The target is an archaeal IrrE N-terminal-like domain-containing protein, possibly just one domain of it.

Target sequence: MVETKFDKSYVKNCIEEVVPLVEEESKLKCNLKNFGVILLSKSRLEEYTKIEDSFGGYVTGTNLFLLFNEPIGNEEATKLVLGHEVTHHAQDNSFPNFYDGVSVLEKQRKIKHDRLSPLMKLIEGDATFIERKLKEKYFKHAMMSIGESPMAPYEFFQDLDYLSWANILEKKFNGNRRDINELYTAPIEELVKIFRE

Starting antibody Fv, heavy and light, numbered sequentially along each chain: VH: QVQLQQSGPELVRPGVSVKISCKGSGYTFTDDDMHWVKQSHAESLEWIGVIDPETGETNYNQKFKDKATMTVDISSSTAYLELARLTSEDSAIYYCARISKTPRIREYWGQGTLVTVSS VL: DIVMTQTPKFLLVSAGDKVTITCKASQSVLIGLTWYQQKPGQSPKLLIYYVEARYAGVPDRFTGSGYGTDFTFTISTVQAEDLAVYFCQQTKSDPRTFGGGTKVEIK

All structures and outcomes here are computed rather than measured, with each effect inferred by comparing how the modelled interfaces rate.

The first round makes light A53N, in CDR-L2, and the substitution is predicted to improve binding. The alanine rests against target L64. The asparagine instead lies against target T62 and hydrogen bonds to the backbone of N63, both in the adjoining loop, while light Y50 loses its contact with target V59. A longer side chain can reach a loop that a methyl group cannot, and that reach probably outweighs the packing given up. This design becomes the current lead.

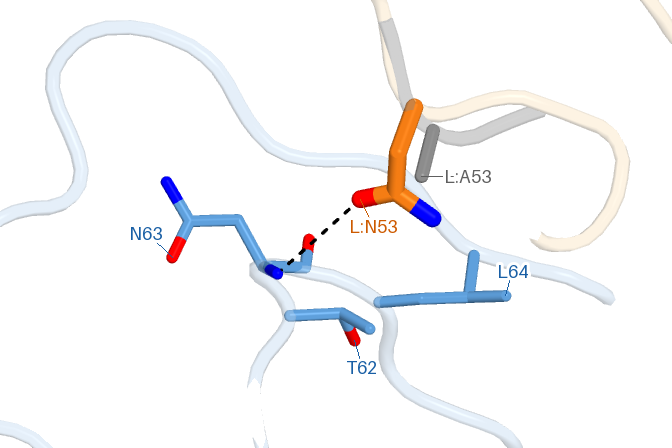
Light A53N beside target T62, N63 and L64, with the old side chain in gray, the new one in orange and the target's residues in blue. These views use one predicted model apiece and draw its polar contacts as dashes; only those that persist from model to model count as bonds in the text.

Next comes heavy D33E + T102V, a pair that is predicted to boost binding. In CDR-H1, D33 has no steady partner, but glutamate, one carbon longer, forms a salt bridge with K107 on a target helix. In CDR-H3, T102 both packs against target D100 and hydrogen bonds to it. Valine has nearly the same shape with a methyl in place of the hydroxyl, so it keeps the packing and drops the bond. The new salt bridge is an attractive explanation, but the two substitutions arrive together and neither can take the credit. Both are carried forward.

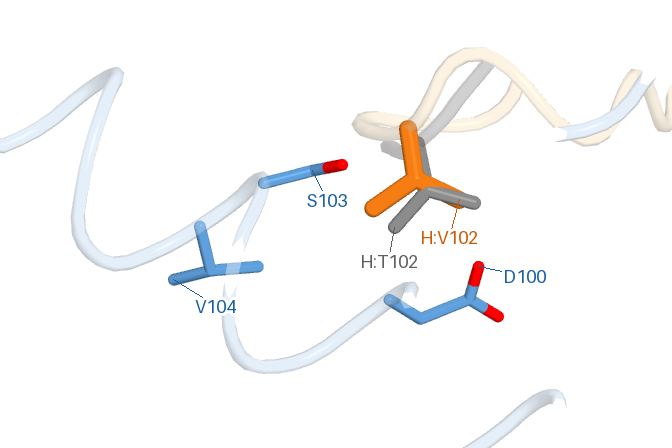
Heavy T102V, shown with target D100, S103 and V104.

Light S28Y, in CDR-L1, is predicted to impair binding severely. The serine makes no consistent contact, whereas the tyrosine settles against R44 on a target helix. Light L30 also picks up R44, and new contacts appear between light Y49 and target T62 and between heavy R104 and the backbone of target P96. But light Y67, a framework residue, loses both its packing against R44 and its hydrogen bond to that residue's backbone. The new ring seems to compete with Y67 for the arginine, and the added contacts do not make up for it. The current lead keeps its serine.

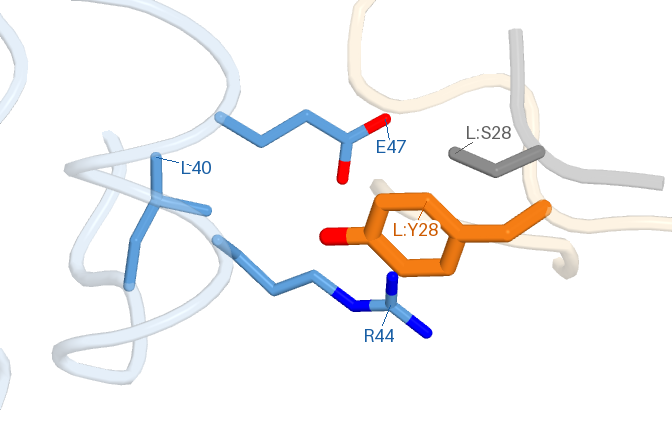
Light S28Y near target L40, R44 and E47.

With light N53F + R54L, the model predicts sharply diminished binding. Phenylalanine at light 53 lies across target T62, N63 and L64, but the hydrogen bond to the N63 backbone is gone. Next door, light R54 hydrogen bonds to N34 in a target loop, and the leucine that replaces it finds no steady partner. Two polar contacts are thus traded for some extra packing. The cost could come from a rigid ring fitting poorly, from losing the arginine, or from both, and neither substitution is kept.

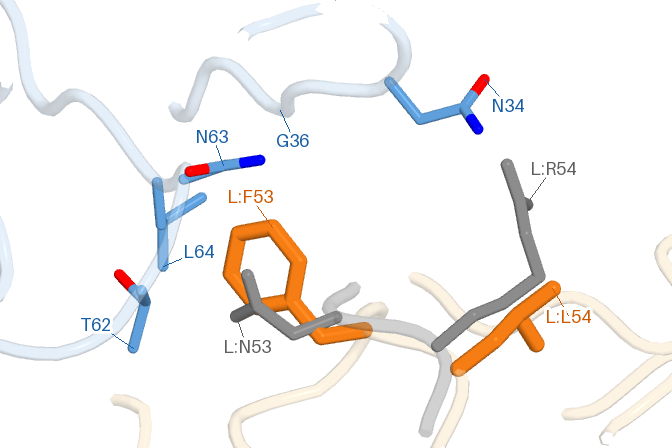
Light N53F + R54L, with target N34, G36, T62, N63 and L64.

The fifth round combines heavy R104Y + light R54A and is predicted to impair binding greatly. In the current lead, heavy R104 of CDR-H3 packs against target G61 and P96 and forms salt bridges with both D92 and D100. Tyrosine has no positive charge to offer those acids, and alanine at light 54 cannot supply the hydrogen bond to target N34. The model no longer places the antibody with any confidence, so there are no new contacts to interpret. Losing the double salt bridge is a plausible cause, though the round cannot separate the two changes. The current lead stands.

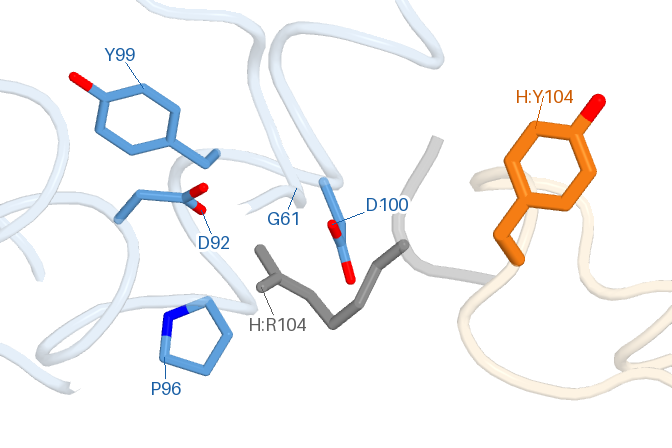
Heavy R104Y among target G61, D92, P96, Y99 and D100, with the variant laid onto the earlier design's pose.

Heavy P103G, also in CDR-H3, is predicted to diminish binding by a wide margin. The proline only grazes target T60, G61 and S103, and the glycine just brushes G61, so direct contacts explain little. Further away, heavy E33 loses its salt bridge with target K107 and light E52 comes off target L64, while light Y50 regains target V59. Proline restricts the backbone and glycine frees it, so my inference is that P103 holds the loop in a shape that suits the wider interface. The proline stays.

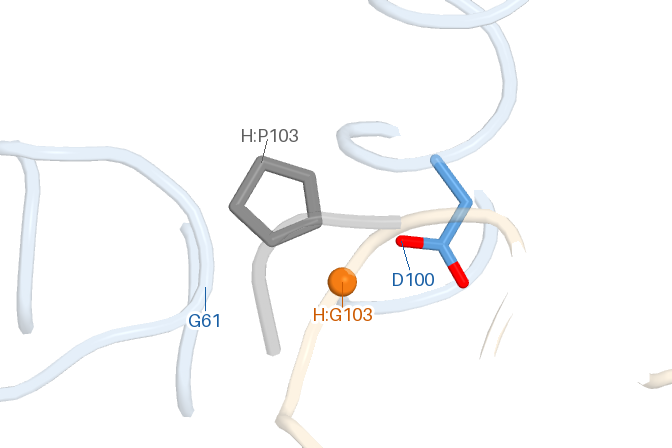
Heavy P103G beside target G61 and D100, with the old binder laid onto the new pose.

For heavy R104K + light N53Y, the prediction is heavily impaired binding. Lysine retains the positive charge but replaces the arginine that spans target D92 and D100, while tyrosine puts a bulky ring where asparagine bonds to the backbone of target N63. The resulting pose is too uncertain for either residue's contacts to be read. This round alone cannot say which substitution is responsible, and both are set aside.

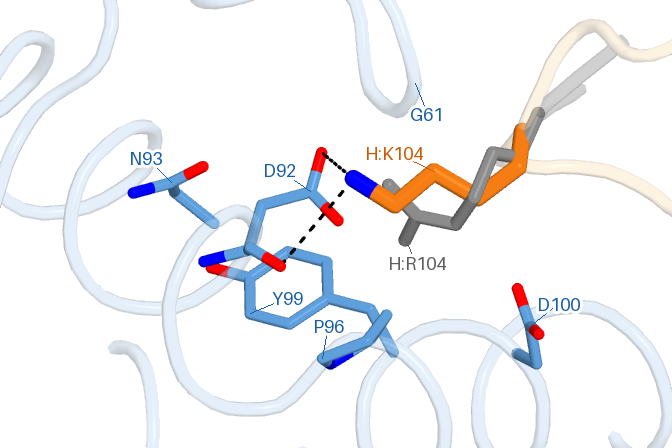
Heavy R104K, shown with target G61, D92, N93, P96, Y99 and D100.

Light E52M, in CDR-L2, is predicted to leave binding essentially unchanged. The glutamate forms a salt bridge with target K8 and packs against L64. Methionine gives up the charge pair but lies along G36, I38 and L64 on the target's strands, and light I31 gains a contact with target L66. It looks like an even exchange of an electrostatic contact for nonpolar ones, which suggests that the salt bridge is replaceable. With no clear gain, the current lead retains E52.

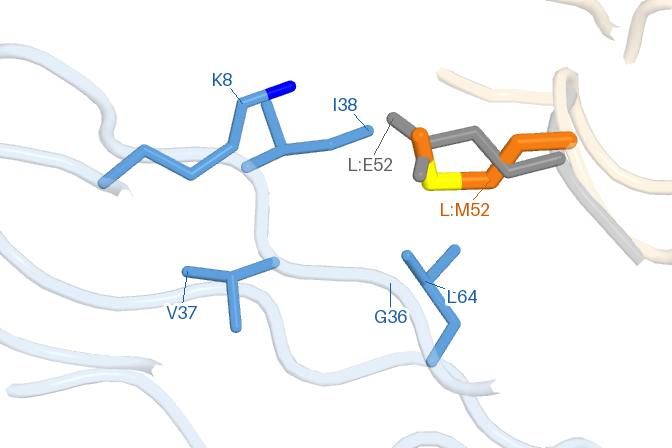
Light E52M against target K8, G36, V37, I38 and L64.

At the same position, light E52Y is predicted to diminish binding drastically. Tyrosine also forfeits the salt bridge with target K8 and packs against I38 and L64, while heavy P103 gains a contact with target S103. Since methionine loses the same bridge at no apparent cost, charge alone is an unlikely explanation. More probably this surface accommodates a slender, flexible side chain better than a broad, rigid ring. The substitution is dropped.

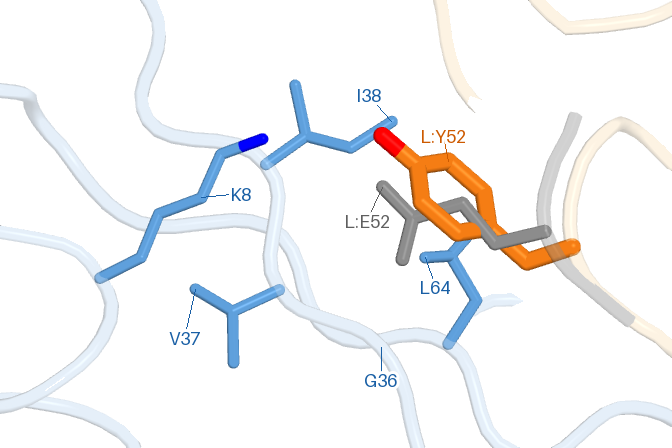
Light E52Y against target K8, G36, V37, I38 and L64.

Round ten tries light L30I in CDR-L1, which is predicted to impair binding. Leucine and isoleucine both pack against E47 and Y48 on a target helix, so the contacts do not account for the difference. Isoleucine branches closer to the backbone, which may alter the fit or the loop's preferred shape, but that is conjecture. Leucine remains in the current lead.

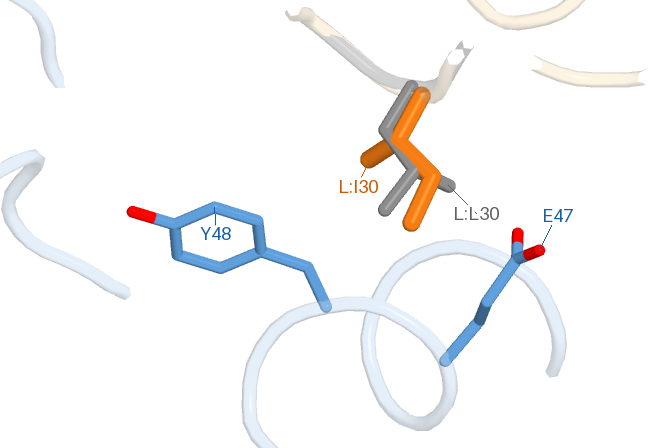
Light L30I next to target E47 and Y48.

Heavy R104K on its own is predicted to impair binding profoundly. The arginine's contacts with target G61, P96, D92 and D100 give way to a complex that the model cannot settle on. Positive charge is apparently not enough: arginine's broad, flat guanidinium group can donate hydrogen bonds in several directions and engage two carboxylates, which lysine's shorter side chain and single amino group do less readily. This substitution would also suffice to explain the seventh round, leaving the effect of light N53Y unknown. R104 is retained.

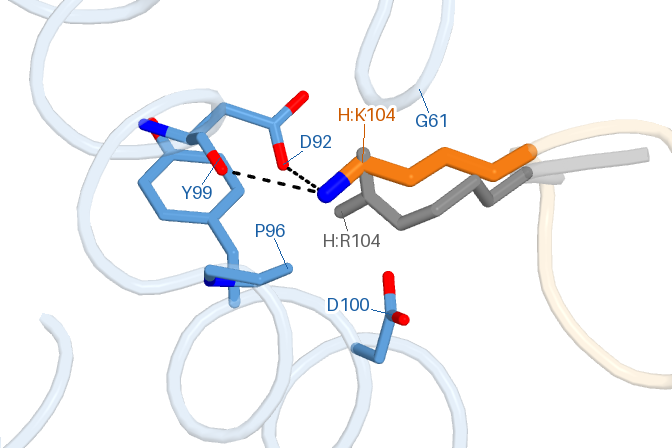
Heavy R104K among target G61, D92, P96, Y99 and D100.

Light N53M is predicted to boost binding. The asparagine's contact with target T62 and its hydrogen bond to the N63 backbone are replaced by methionine packing against F35, N63 and L64. That hydrogen bond is evidently dispensable. A long, flexible, nonpolar side chain can recover the L64 contact of the original alanine and also extend to F35, which the phenylalanine tried here does not reach. Better nonpolar packing is the likely source of the gain, and this design takes over as the current lead.

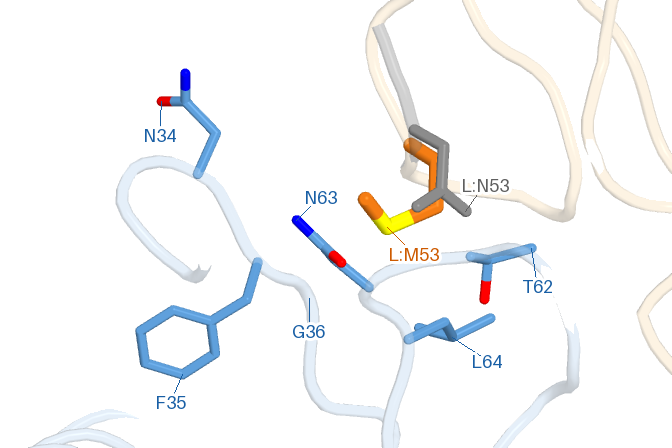
Light N53M, with target N34, F35, G36, T62, N63 and L64.

Light S28G makes no appreciable difference to predicted binding. In the current lead the serine only skims target E47, and glycine has no lasting contact at all. The side chain therefore seems to contribute little, and the loop appears to tolerate the extra flexibility. The serine is left in place.

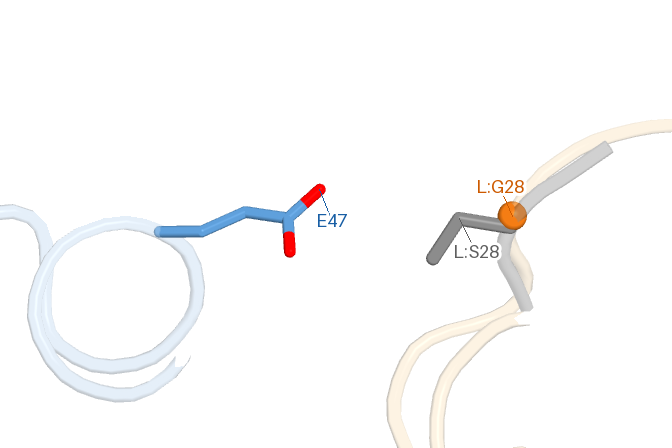
Light S28G near target E47.

With light S28H, binding is predicted to diminish. Where serine sits at the fringe of target E47, histidine packs against R44. Light L30 gains target R44, light I31 gains target I38 and heavy P103 gains target T60. Meanwhile light Y67 loses its packing on R44 and its hydrogen bonds to both the R44 backbone and E47. The pattern echoes the tyrosine at light 28, with a smaller penalty: a ring here appears to unseat Y67, which serine and glycine leave alone. The substitution is not kept.

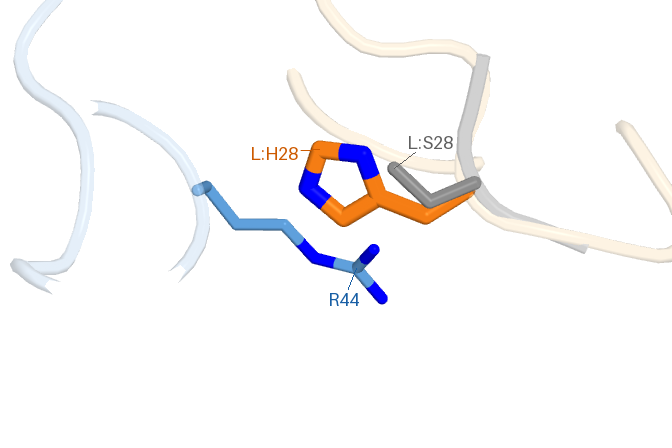
Light S28H beside target R44, with the old binder laid onto the new pose.

The best design overall is the one from round twelve, carrying heavy D33E + T102V and light A53M relative to the start. Its interface is modelled with confidence, and it is predicted to improve binding greatly over the starting antibody.

Final sequence: VH: QVQLQQSGPELVRPGVSVKISCKGSGYTFTDDEMHWVKQSHAESLEWIGVIDPETGETNYNQKFKDKATMTVDISSSTAYLELARLTSEDSAIYYCARISKVPRIREYWGQGTLVTVSS VL: DIVMTQTPKFLLVSAGDKVTITCKASQSVLIGLTWYQQKPGQSPKLLIYYVEMRYAGVPDRFTGSGYGTDFTFTISTVQAEDLAVYFCQQTKSDPRTFGGGTKVEIK

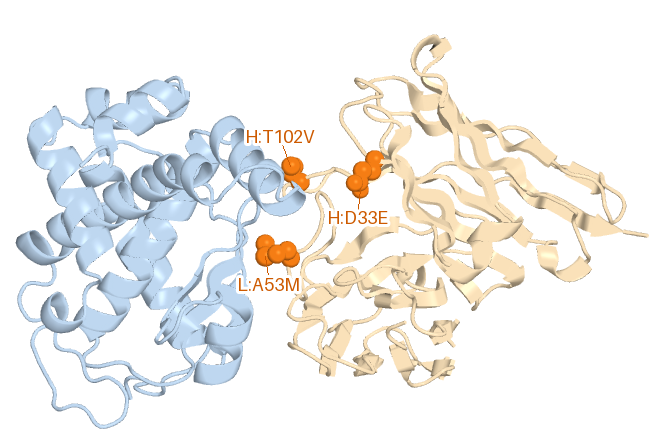
The whole final complex, with the target in pale blue, the binder in pale orange and the side chains that differ from the start as orange spheres.

Against this target, the predictions favor an arginine at heavy 104 bridging target D92 and D100, with proline before it, probably to shape the loop. Heavy V102 packs against target D100 and is favored together with heavy E33, although the salt bridge from E33 to target K107 is not among the final model's steady contacts.

On the light chain, they favor flexible side chains facing the target's strands and nearby loops: methionine at 53 for target F35, N63 and L64, and glutamate or methionine at 52. Light Y50 and V51 add packing against target T62 and I38. Along the target helix bearing R44, E47 and Y48, light L30 and I31 supply nonpolar contacts, and framework Y67 packs and hydrogen bonds, apparently best when light 28 stays small.

The predictions argue against rings at light 28, tyrosine at light 52, isoleucine at light 30, glycine at heavy 103 and even the conservative lysine at heavy 104. Replacing light R54 or putting an aromatic at light 53 fares badly too, but only in combinations, so those warnings are less certain.